Substitutions in a minibinder against a Nostoc epimerase/dehydratase

The target, an NAD-dependent epimerase/dehydratase family protein from an unclassified Nostoc, has the sequence: DFCDGCARRRHRLFFTGSDKTALLPFYPYLKRMDDHRPAIVLEEGYAHWRGSYGYVENVAAAIALAVTDHRAKGQIYNVAELEGLSEAELAKTIGRIIAWSGEIIIVPKSHIPELSQLPFNFEQDWLLDSTRIREELNYAEPIDQDEAFRRTIDWERLNPPEASHTSDLLDYETEDAILALDVVV

The starting design is a 64-residue minibinder: YTVEFQIGPNGDEVTIDVDDENPEVEVYFEGNLFIIILRSKDDPDDVKTIIYRIDDDGRLVRIS

The predicted pose of the binder on its target:
Amino acid sequence: DFCDGCARRRHRLFFTGSDKTALLPFYPYLKRMDDHRPAIVLEEGYAHWRGSYGYVENVAAAIALAVTDHRAKGQIYNVAELEGLSEAELAKTIGRIIAWSGEIIIVPKSHIPELSQLPFNFEQDWLLDSTRIREELNYAEPIDQDEAFRRTIDWERLNPPEASHTSDLLDYETEDAILALDVVV
Amino acid sequence: YTVEFQIGPNGDEVTIDVDDENPEVEVYFEGNLFIIILRSKDDPDDVKTIIYRIDDDGRLVRIS
């Protein structure tokens, strides 16, 4: 599970919807979709990797529930959205919500130039099991997934990162080369 | 009493000390701050504020 920097920073913020966070987990997908890219290329390990995220208002609701219920005394609870989406599923969900007409293309790691390969181990998912807070405190997200995504999309569109911090995320030239040489299925 | 939460991909821990059996609760995110306010219903001057900052690595660091 060793991760050297860049994707950890980009994917570790679970407080989406905050108006002041520097980390924008939807941005790589959202920017490409808003730029009308015909496809988004994902390496297959990353495409199937599942991490846990929490929408900020749902996390707040879980905390409020536990601090007003004595059953929570002395307990440790995981809080995360009910479904742990793979990166491909997350991208497709964003695309569906904003009616993006492009395609998510999953390619083997060998099809991606070495300099463009992510230096992370995607063999192990990072899923938080929130069953205990759901069963013990009757927690359920007050904001459903589609609405949470919509609010996060709206927020990220209004709060784009500085261009100098995103050049490594938006290498369209490399992506076009991959798509031109790939055998389209 | 205390309750702990693990949230986010790093399993960052948030610990909340609850002194009142039934406080009024406000929880929100402001920029890179995660803020929890617990107010006693019996004594409005009895307010506890817990603040975590989200650092550059996306980790929660308690600052209050």

The site combines a target strand, Q75 to N78, with a largely nonpolar helical face running from V56 to V67. The binder's first strand pairs with the target strand through backbone hydrogen bonds, while binder F5, V25, V27 and F29 lie against the helix. All structures and outcomes here are computed, and none comes from a binding measurement.

Each trial alters the parent sequence, meaning the best design so far, and is compared with it. Substitutions are always in the binder, and target residues are labelled as such.

Trial 1. With I16K+E30F+I54T in place, predicted binding falls sharply. The variant has no reliable docked structure. In the parent, I16 rests against target V67, while E30 and I54 make no lasting contact. A lysine may sit badly beside that nonpolar valine, but the three effects cannot be separated.

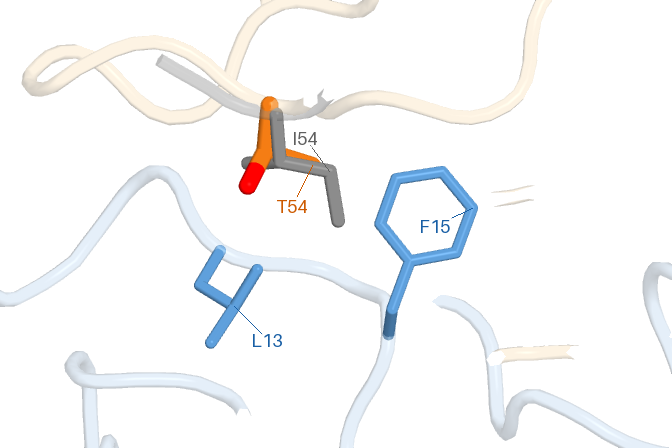
I54T near target L13 and F15, with the variant laid onto the parent's pose; the old side chain is gray, the new one orange and the target's residues blue. Throughout, dashed lines are the polar contacts of just the one model drawn; only those that persist from model to model count as bonds in the text.

Trial 2. With N32D, binding is expected to stay level with the parent sequence. Neither asparagine nor aspartate engages the target from this loop, so the new charge seems to have little to act on. Binder Y1 loses its hydrogen bond to the backbone of target D69 at no evident cost.

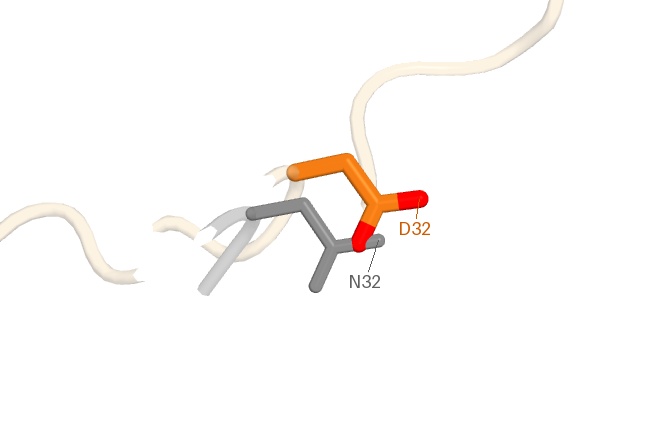
N32D, with no target residue close enough to be drawn.

Trial 3. Q6G is predicted to leave binding about unchanged. Glycine gives up the glutamine's contacts with target I76 and N78 but keeps the backbone hydrogen bonds to target Y77 and V79. The main chain appears to do the important work here.

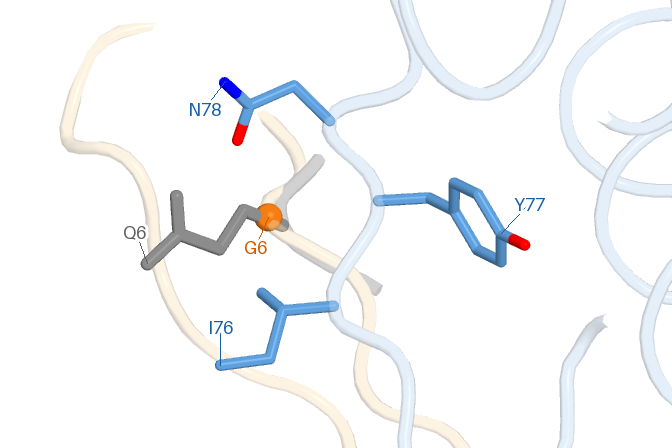
Q6G with target I76, Y77 and N78.

Trial 4. I'd call N10G neutral for predicted binding. The loop asparagine only grazes target W126, and glycine loses even that. Binder D12 gains a hydrogen bond to target T16, yet the new contact brings no net advantage.

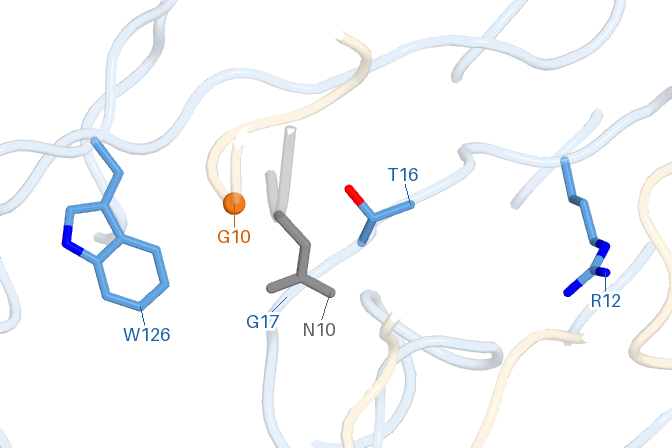
N10G with target R12, T16, G17 and W126.

Trial 5. In this model, P9K leaves the binder no better or worse at binding. The loop proline lies against target F14 and W126, whereas lysine lies against target W49 and W126. Its long hydrocarbon stem can also cover aromatic rings, so the exchange may be an even one.

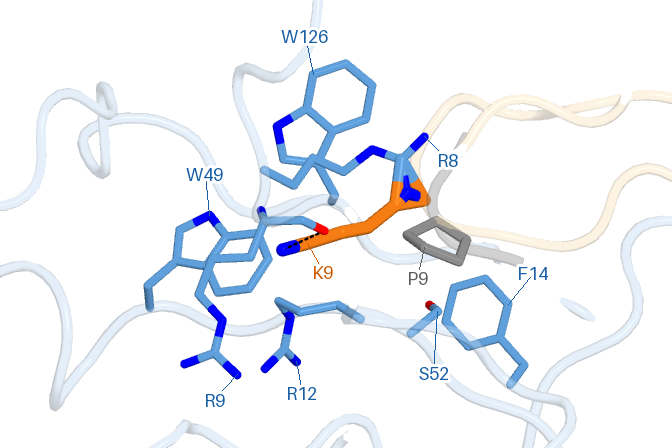
P9K with target F14, W49, W126 and their neighbours.

Trial 6. Carrying Y1W+V27F+G31A, the binder is expected to attach less firmly. Tryptophan stays against target H70 and K73 but loses the tyrosine's hydrogen bonds to the backbone of target A66, V67 and D69. F27 adds target V59 to the valine's partners, A60 and I63, while position 31 stays out of contact. Binder V25, F29 and F34 each lose a helix contact. Lost hydrogen bonds and crowding by the new ring are both plausible causes.

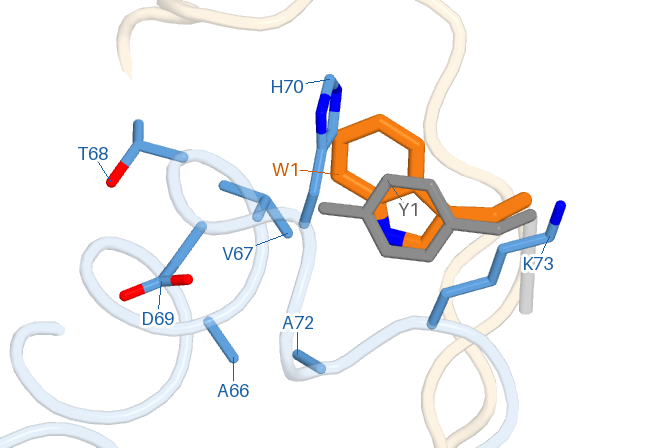
Y1W with target A66, V67, D69, H70 and K73.

Trial 7. With F29E in place, predicted binding drops steeply. No dependable pose emerges. The phenylalanine, on the binder's third strand, covers target V56 and V59. Glutamate would put a charge against those nonpolar side chains and remove the ring that shields them, which probably explains the loss.

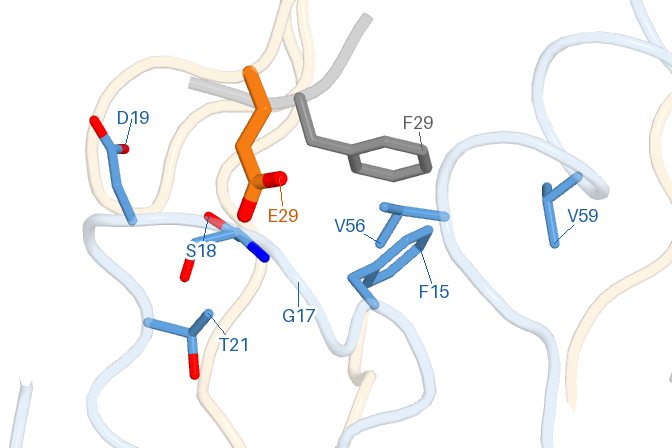
F29E near target F15, V56 and V59, with the variant laid onto the parent's pose.

Trial 8. With G8M, binding is expected to increase. The glycine, in the loop after the first strand, brushes target F14, S52, V79 and L128, and methionine brushes only L128. However, the whole binder shifts. Its V3 gains target A66, P9 gains target L128 and E13 gains target I76, while V25 leaves target V67, and V27 and F34 leave target I63. The benefit may come from this reseating, since methionine's own contact does not explain it. G8M enters the parent sequence.

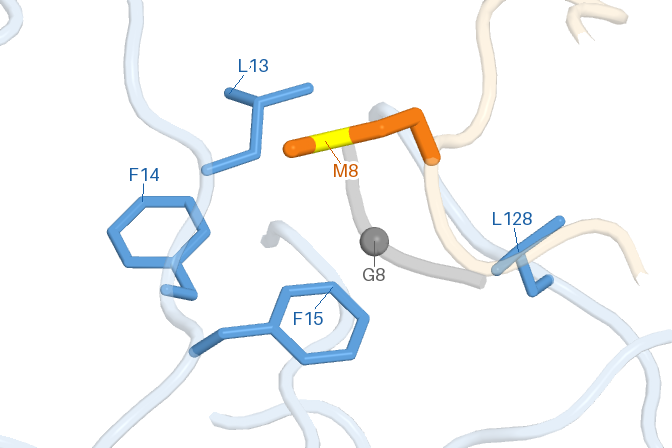
G8M with target L13, F14, F15 and L128.

Trial 9. F5Y+I16Y+L38Y is predicted to make a far poorer binder. The variant cannot be placed on the target with confidence. In the parent, F5 nestles among target I63, A66 and V79, I16 now meets target I63, and L38 has no persistent partner. Extra bulk and buried hydroxyl groups may disturb this nonpolar patch or the binder's own fold, though no one tyrosine can be blamed.

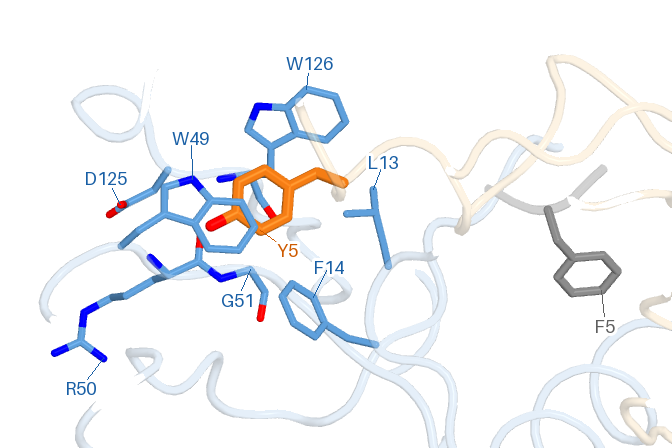
F5Y near target F14, W49 and W126, with the variant laid onto the parent's pose.

Trial 10. I'd call E4K a predicted winner for binding. Both residues make backbone hydrogen bonds with target Q75 and Y77 and lie against target I76, and elsewhere binder E13 loses touch with I76. These contacts do not explain the gain, although reversing the charge could improve longer-range electrostatics. The parent sequence now carries G8M+E4K.

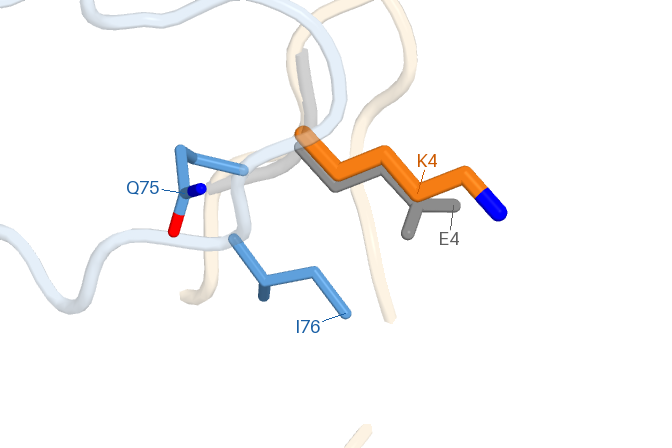
E4K with target Q75 and I76.

Trial 11. In this model, N32D on the updated parent leaves binding much as it was. Asparagine stands clear of the target, and aspartate just reaches target L23. So light a touch seems to count for little, and the substitution is not kept.

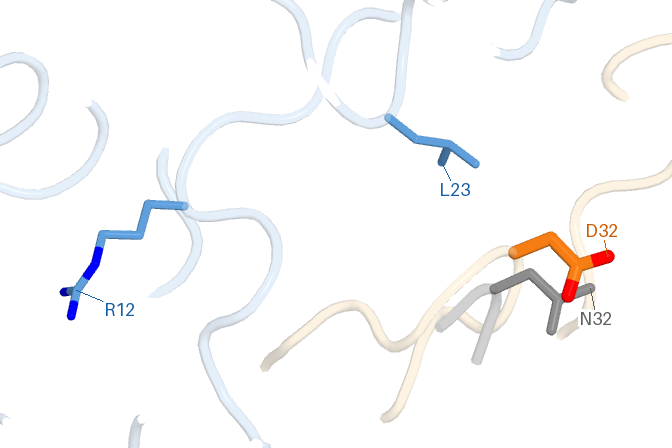
N32D with target R12 and L23.

Trial 12. Carrying Q6S+N32D+I37E, the binder is expected to attach about as firmly as its parent. Serine keeps the backbone pairing and the contact with target N78 but releases target I76, which binder E13 picks up. D32 again skims target L23, and position 37, on the fourth strand, stays clear of the target. As with glycine, a shorter side chain at position 6 appears tolerable.

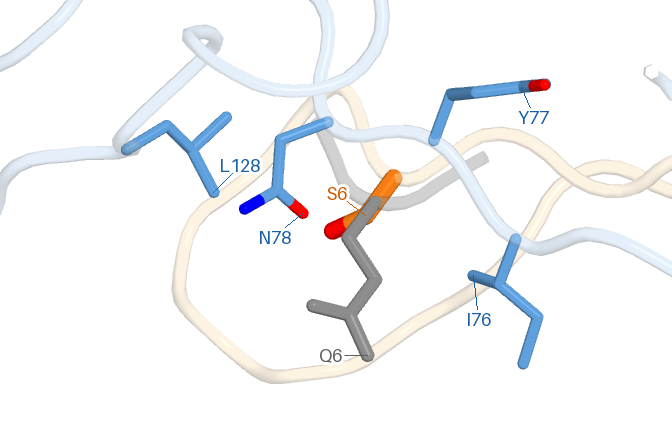
Q6S with target I76, Y77, N78 and L128.

Trial 13. With E13S+V27A+F34I in place, predicted binding falls. Valine 27 spans target V56, V59 and A60, but alanine reaches only A60. Serine 13 drops a faint contact with target I76, and neither residue at 34 engages the target. Binder I7, M8 and V25 gain contacts, while Y1, V3 and I16 lose some. Thinner coverage of the helix is a reasonable suspect, but V27A is not tested alone.

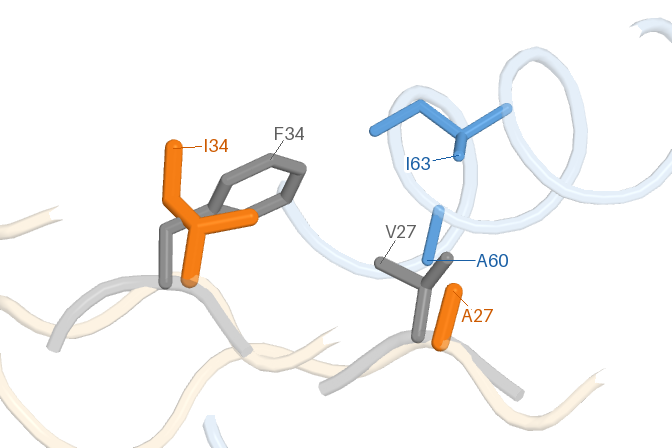
V27A and F34I with target A60 and I63, with the parent laid onto the new pose.

Trial 14. With F5R, binding is expected to decrease greatly. Arginine abandons the phenylalanine's place among target I63, A66 and V79, and instead lies against target I76 with a backbone hydrogen bond to target Y77. The binder moves, so that K4 now bonds to the backbone of target A66 and V67, and Y1 loses its hydrogen bonds there. The likely reason is that a nonpolar pocket cannot accommodate the charge, and the strand slips out of register.

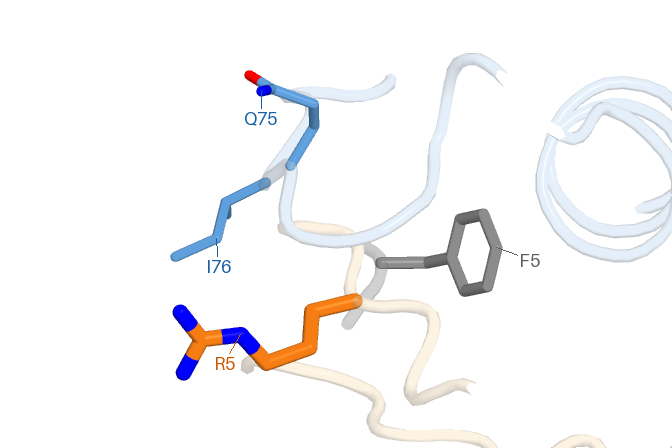
F5R with target Q75 and I76, with the parent laid onto the new pose.

Trial 15. Y1R+N32D+I37E is predicted to make a better binder. Arginine makes fewer contacts than tyrosine, keeping a hydrogen bond to the backbone of target V67 and a contact with target K73. Binder E21 gains a hydrogen bond to target H70, and V3 loses target Y77. D32 grazes target L23, and E37 remains out of contact. Those two acidic substitutions were neutral alongside Q6S, which hints at a role for Y1R without isolating it. All three are kept.

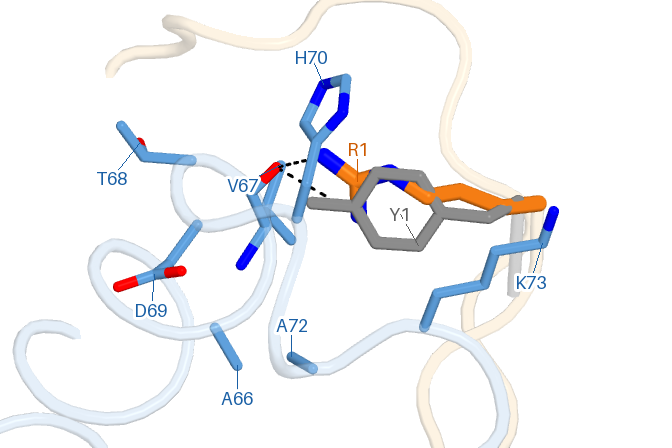
Y1R with target V67, H70, K73 and their neighbours.

The best design overall carries Y1R+E4K+G8M+N32D+I37E. It is predicted to bind far better than the starting design, with a confidently modelled interface: RTVKFQIMPNGDEVTIDVDDENPEVEVYFEGDLFIIELRSKDDPDDVKTIIYRIDDDGRLVRIS

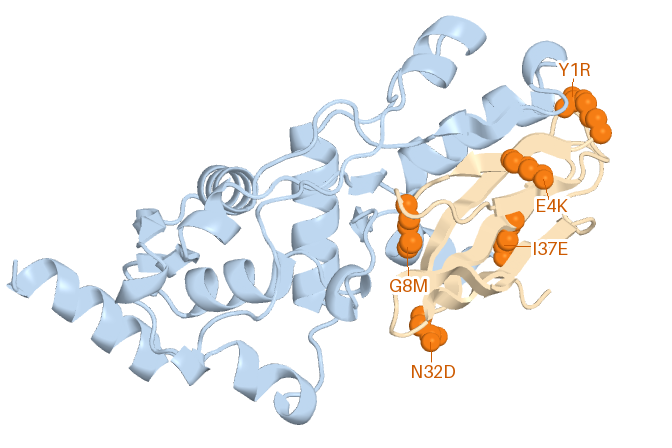
The whole final complex, with the target pale blue, the binder pale orange and the side chains that differ from the start as orange spheres.

The predictions favor a binder that pairs with the target strand and covers the neighbouring helix with nonpolar side chains. Binder positions 2, 4 and 6 supply the backbone pairing with target G74 to V79. Lysine is preferred to glutamate at 4, while the side chain at 6 can shrink. Phenylalanine suits position 5, among target I63, A66, Y77 and V79, and position 29, against target F14, L23 and V56. Between them, I16, V25 and V27 offer compact aliphatic surfaces to the helix, and variants that alter 16 or 27 fare worse, though always in combination with other changes.

Around this core, the predictions prefer methionine to glycine at 8, accept arginine at 1 and tolerate the changes tried at 9, 10, 32 and 37. The final model also pairs binder E26 and E30 with target R10 and R9 in salt bridges, whose value is not tested separately. The clearest thing to avoid is trading either phenylalanine, at 5 or 29, for a charged residue.